# Mutating a minibinder against a DUF429 domain-containing protein

Target, a bacterial DUF429 domain-containing protein: MQINKLSFGNFSGAIAGYDPGGNGGHGFAIAEFEKGRCNSLRVETLENAEEVIMNLGLAQSLRALGIDTLAAWATGPSGWRPADLWLRKKYTPILPSIVSPNGLYGSMGLNGMAVLTSIRKNSPEVCVTETHPKVLYWALTESKYNYSQNSRAMDASLSEWLGFRVETRNDHEWDAVVSILAAIKGLNGDWSHDLFKEPAGETGRLVFPAGITNYWWPQ

Starting binder: MDDKKEELLDEARRLIKEAAEEIKEFKEEAKEGGDGNKLEIALFLQIILDNAINKYQKLANSKDSSDKFIDDLKDLIYTLKLMLKFLANA

Every structure and binding outcome here is computed, not measured.

## Leu82 to Phe

Benchmarked against the starting design, the Leu82 to Phe variant ranks far lower for predicted binding. Leu82, on the binder's third helix, rests against the target's Ser107 and Leu110, but with Phe the binder cannot be placed reliably. A rigid aromatic ring may be too bulky for this spot. The starting design remains the current lead.

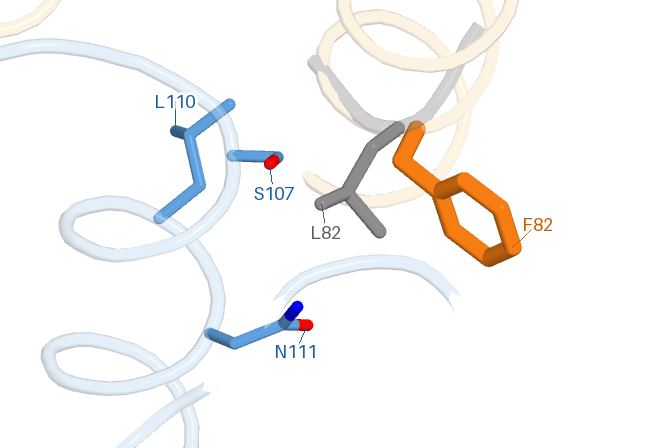
Leu82 to Phe, laid onto the earlier pose near target Ser107, Leu110 and Asn111, with the old side chain gray, the new one orange and target residues blue. Here and below, any dashes link polar atoms that lie close in one sampled model; the description keeps to bonds found in a majority of the models.

## Glu40 to Val and Leu82 to Glu

With Glu40 to Val and Leu82 to Glu in place, the binder is predicted to hold the target more loosely. Glu40, on the binder's second helix, originally touches target Val207, and the variant has no dependable pose. Putting a charge against the target's greasy Leu110 is plausibly costly, but the two mutations cannot be judged separately.

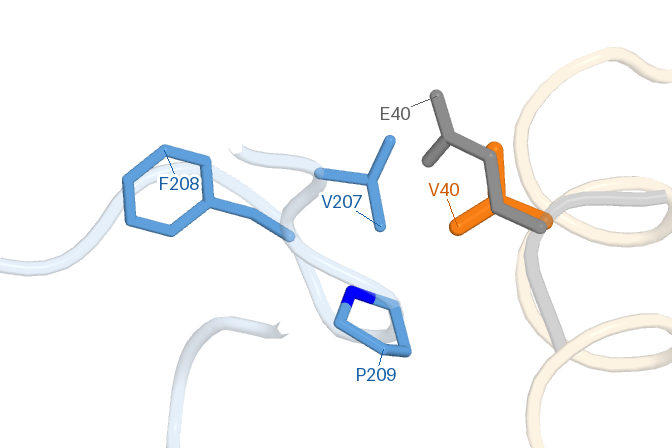
Glu40 to Val, near target Val207, Phe208 and Pro209.

## Ile48 to Val and Leu82 to Phe

Combining Ile48 to Val with Leu82 to Phe gives much weaker predicted binding than the current lead, and an uncertain pose. Both original side chains meet target Leu110, Ile48 doing so from the second helix. Phe82 already fares badly alone, so this says little about Val48 except that it offers no rescue.

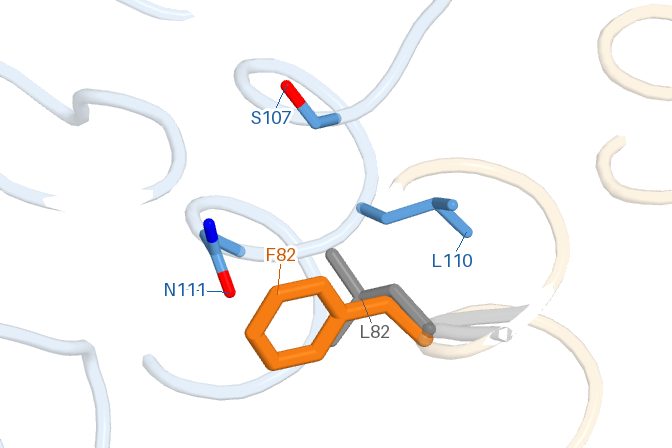
Leu82 to Phe, laid onto the earlier pose beside target Ser107, Leu110 and Asn111.

## Tyr78 to Thr

The Tyr78 to Thr variant shows a large loss in computed affinity. Tyr78, on the third helix, hydrogen bonds to the backbone of target Gly22 and lies against Gly22, Asn23 and Ser107. Thr keeps a hydroxyl but probably cannot reach as far, and no reliable pose emerges.

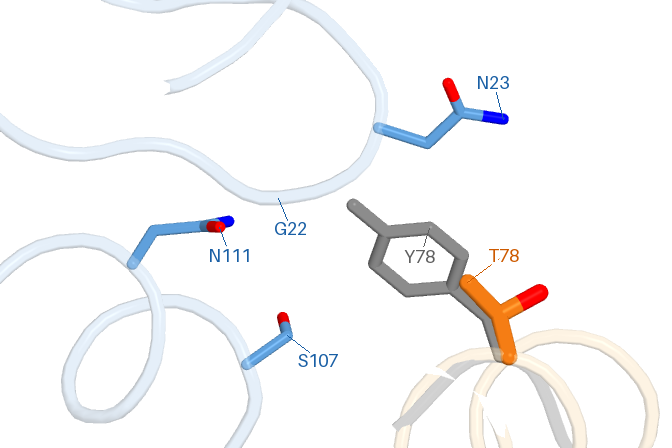
Tyr78 to Thr, laid onto the earlier pose near target Gly22, Asn23 and Ser107.

## Leu45 to Ala

For predicted binding, Leu45 to Ala is very harmful. Leu45, on the second helix, only grazes target Leu110, yet the Ala variant has no trustworthy placement. So slight a contact does not explain the loss; perhaps the leucine supports the binder's own fold.

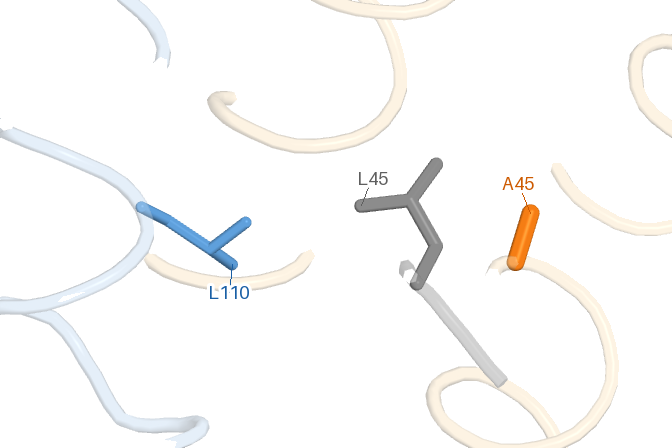
Leu45 to Ala, with target Leu110.

## Leu82 to Ile

The verdict on Leu82 to Ile is reduced predicted binding, though the drop is smaller than with Phe. Leucine's fit against target Ser107 and Leu110 gives way to an uncertain pose. Ile is equally large and similarly hydrophobic but branches nearer the backbone, which suggests that shape matters here.

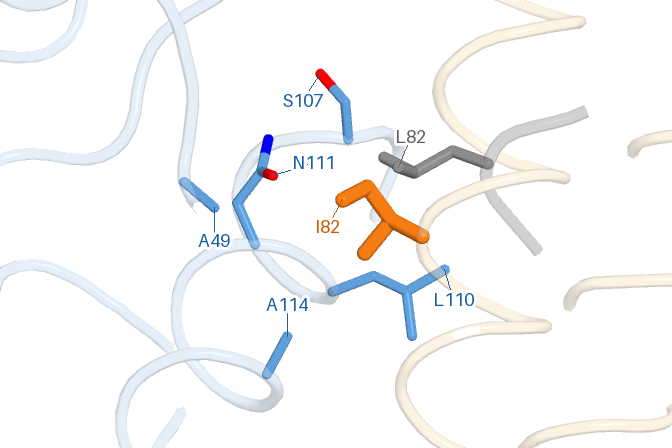
Leu82 to Ile, near target Ser107, Leu110, Asn111 and Ala114.

## Ala90 to Val

Set against the current lead, the Ala90 to Val variant ranks far higher for predicted binding. This is the binder's last residue, in a loop, and neither side chain keeps a steady hold on the target. Elsewhere, binder Leu43 now meets target Val207, and binder Ile48 reaches target Trp73. The effect seems indirect, and the contacts do not reveal how it arises. This variant becomes the current lead, and Val90 is carried forward.

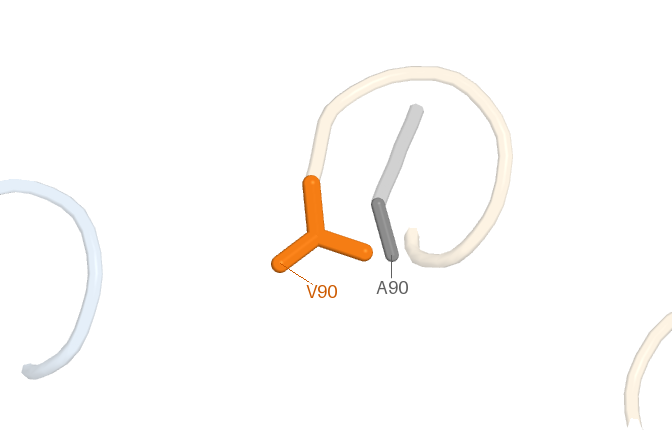
Ala90 to Val, with no target residue close enough to draw.

## Tyr78 to Phe

Once Tyr78 to Phe is introduced, the binder is expected to bind far more loosely. Phe keeps the ring that lies against target Gly22, Asn23 and Ser107, yet the pose becomes unreliable. Only the hydroxyl is missing, which points to the hydrogen bond with the Gly22 backbone as an important anchor.

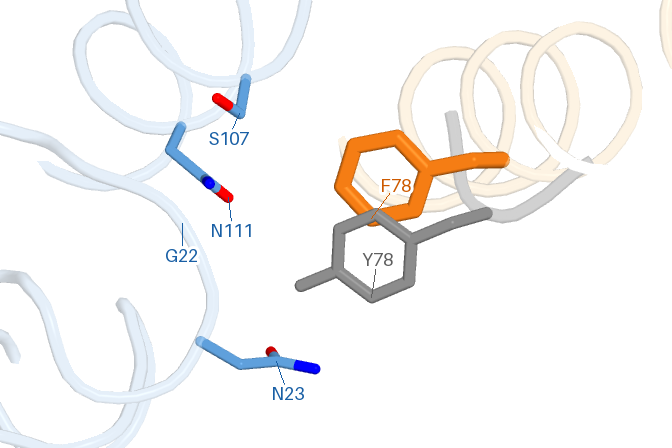
Tyr78 to Phe, near target Gly22, Asn23 and Ser107.

## Glu40 to Asp and Gln46 to Lys

With Glu40 to Asp and Gln46 to Lys, modelled binding is much weaker and the binder's position is in doubt. In the current lead, Glu40 forms a salt bridge with target Arg205 and touches Val207, while Gln46, on the same helix, has no lasting target contact. Asp keeps the charge but may be too short, although Lys46 could also be responsible.

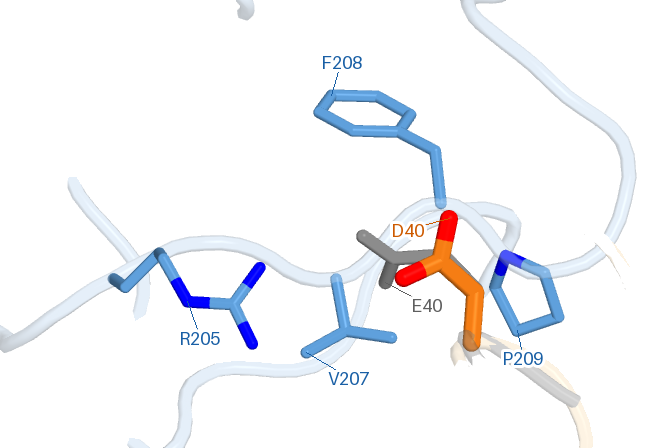
Glu40 to Asp, laid onto the earlier pose near target Arg205, Val207, Phe208 and Pro209.

## Phe86 to Tyr

The Phe86 to Tyr variant brings a large loss in predicted affinity and cannot be positioned with confidence. Phe86, on the third helix, sits against target Met113 and Ala114. These nonpolar side chains are poor partners for a hydroxyl, so the added group may crowd the site or be buried without a hydrogen bond.

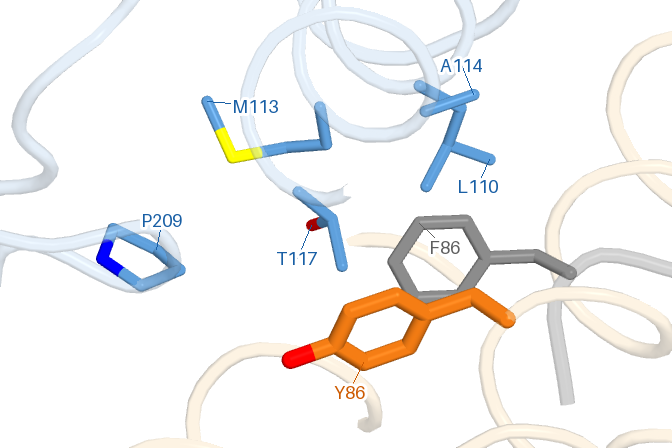
Phe86 to Tyr, near target Leu110, Met113, Ala114 and Thr117.

## Ile48 to Lys

For computed binding, Ile48 to Lys is strongly detrimental. Ile48 nestles against target Trp73 and Leu110, whereas Lys hydrogen bonds to the backbone of Pro101 and Leu104, and the pose shifts. Binder Glu40 gains a hydrogen bond to target Thr75, and binder Ile41 meets Val207. However, binder Phe44 loses Leu110 and Met113, and binder Leu43 loses Val207. The new polar bonds apparently cannot repay the lost hydrophobic packing.

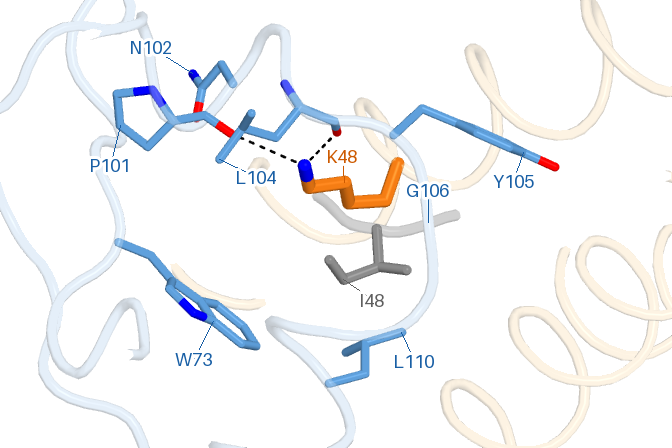
Ile48 to Lys, near target Trp73, Pro101, Leu104 and Leu110.

## Phe44 to Leu

The verdict on Phe44 to Leu is sharply reduced predicted binding, with no dependable pose. From the second helix, Phe44 spans target Trp73, Leu110, Met113 and Pro209. Leu is also hydrophobic, but it probably lacks the broad, flat face needed to cover this patch.

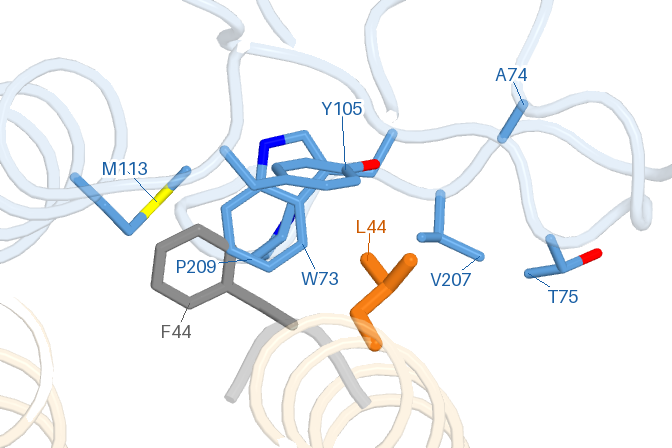
Phe44 to Leu, near target Trp73, Met113, Val207 and Pro209.

## Tyr78 to Val

Compared with the current lead, the Tyr78 to Val variant ranks far lower for predicted binding, and its placement is uncertain. Val has neither a ring to lay against target Asn23 and Ser107 nor a hydroxyl to offer Gly22. Together with Thr and Phe, it suggests that the site needs both reach and a polar tip.

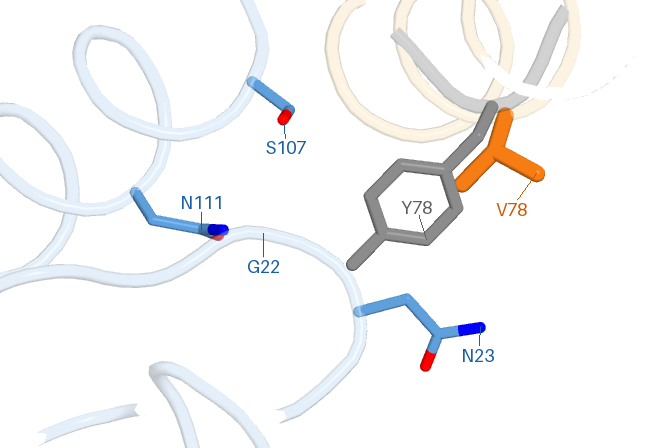
Tyr78 to Val, laid onto the earlier pose near target Gly22, Asn23 and Ser107.

## Ile41 to Val and Leu82 to Ile

Once Ile41 to Val and Leu82 to Ile are both made, the binder is predicted to bind much more loosely. On the second helix, Val41 still touches target Pro209, as Ile did. Ile82 keeps target Leu110 but loses Ser107. That fits the earlier setback with Ile82, although the smaller Val41 may contribute too.

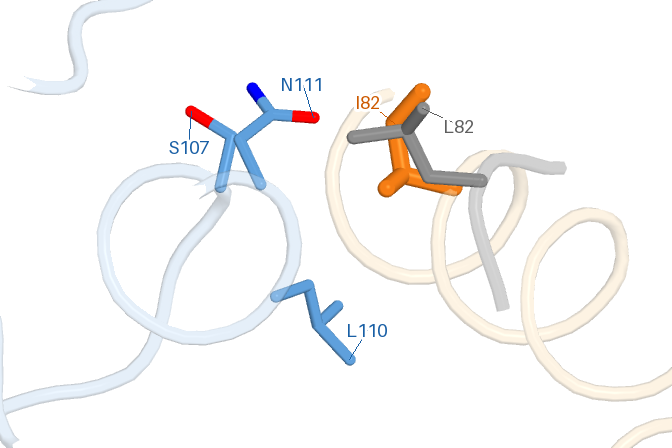
Leu82 to Ile, near target Ser107, Leu110 and Asn111.

## Ile47 to Phe

With Ile47 to Phe, expected binding falls far below that of the current lead. The new ring, on the second helix, keeps isoleucine's contacts with target Trp73 and Tyr105 and adds Asn102. Meanwhile, binder Leu43 loses target Val207 and binder Ile48 loses Trp73. The larger side chain may gain its extra contact by prying its neighbors away.

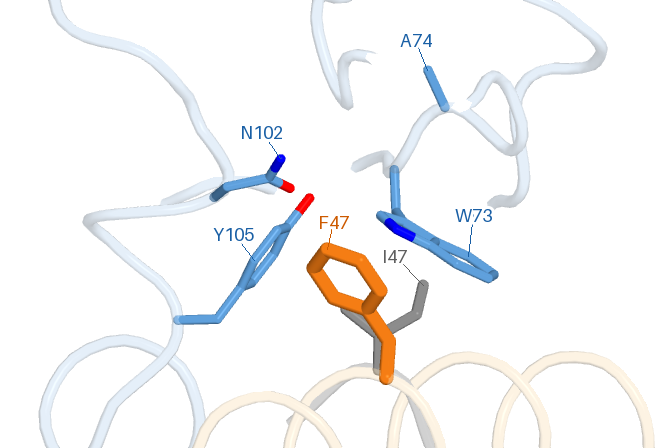
Ile47 to Phe, near target Trp73, Asn102 and Tyr105.

## Leu82 to Tyr

The Leu82 to Tyr variant shows a steep drop in modelled affinity. Where Leu fits against target Ser107 and Leu110, Tyr leaves the binder without a reliable pose. As with Phe, the ring is probably too large, and a hydroxyl offers no remedy.

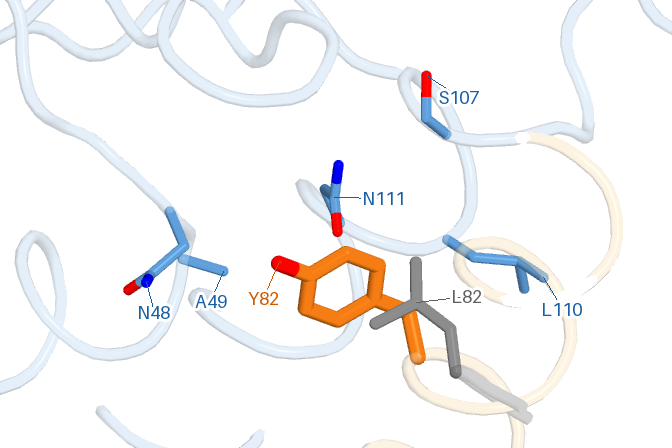
Leu82 to Tyr, near target Ser107, Leu110 and Asn111.

## Leu43 to Val and Lys55 to Arg

For predicted binding, Leu43 to Val together with Lys55 to Arg is beneficial. Both lie on the second helix. Val43 keeps leucine's contact with target Val207, while Arg55 brushes target Gly106 where Lys brushed Tyr105. Binder Glu40 loses its salt bridge with target Arg205, so that pairing appears dispensable. These contacts do not explain the gain, and neither mutation can be credited alone. Both join Val90 in the current lead.

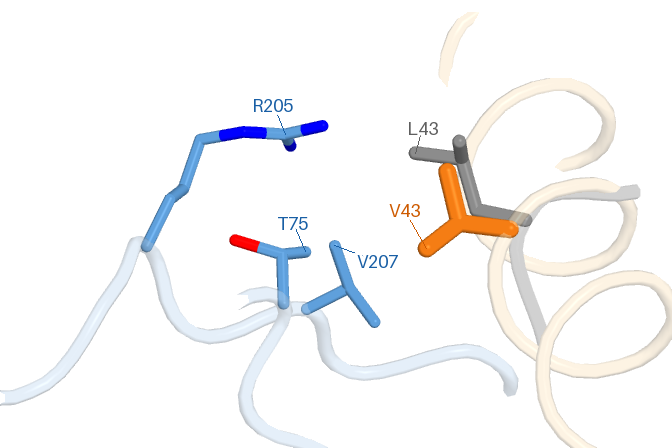
Leu43 to Val, near target Thr75, Arg205 and Val207.

## Glu40 to Leu and Arg55 to Gln

The verdict on Glu40 to Leu with Arg55 to Gln is greatly reduced predicted binding. Leu40 touches target Val207 and Pro209 but gives up glutamate's hydrogen bond to the Phe208 backbone, and Gln55 has no persistent target contact. Binder Phe44 and Ile48 gain target Tyr105 but lose Pro209 and Trp73, respectively, and binder Val43 loses Val207. The missing hydrogen bond may unsettle the helix's fit, though either mutation could be the cause. The current lead stands.

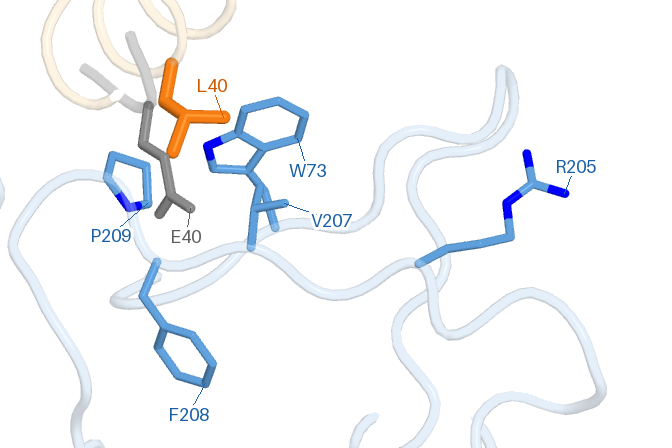
Glu40 to Leu, near target Arg205, Val207, Phe208 and Pro209.

## The final design

The best design overall carries Leu43 to Val, Lys55 to Arg and Ala90 to Val. Its predicted binding is far better than that of the starting design, and its interface is modelled with confidence.

Final binder: MDDKKEELLDEARRLIKEAAEEIKEFKEEAKEGGDGNKLEIAVFLQIILDNAINRYQKLANSKDSSDKFIDDLKDLIYTLKLMLKFLANV

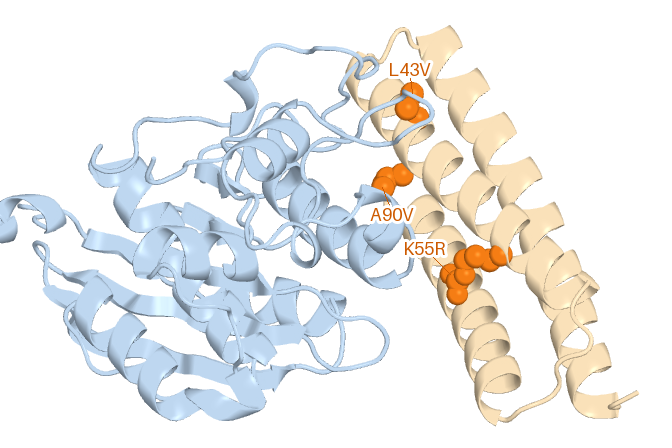
The final complex, with the target pale blue, the binder pale orange and the side chains that differ from the start as orange spheres.

## What this target wants from a binder

The predictions favor closely fitted hydrophobic side chains over the target's Trp73, Tyr105, Leu110, Met113 and Pro209. The binder's second helix supplies a broad aromatic ring at Phe44 and aliphatic side chains at Ile47 and Ile48, with Ile41 and Val43 covering target Pro209 and Val207. Its third helix adds Leu82, preferred over every replacement tried, and the wholly nonpolar ring of Phe86.

Among the polar contacts, the best supported is binder Tyr78, whose long, hydroxyl-tipped side chain reaches the target's Gly22 backbone. Binder Glu40, bonded to the target's Phe208 backbone, seems worth keeping, although it is only ever changed alongside another residue. The binder's Lys85 salt bridge to target Glu50 and its Asn89 hydrogen bond with target Lys121 remain untested.

The predictions disfavor rings at binder positions 47 and 82, a positive charge at 48, a hydroxyl at 86, and smaller side chains at 44, 45 or 78. They favor preserving the central contacts and exploring around them, as with Val90 and the pairing of Val43 with Arg55.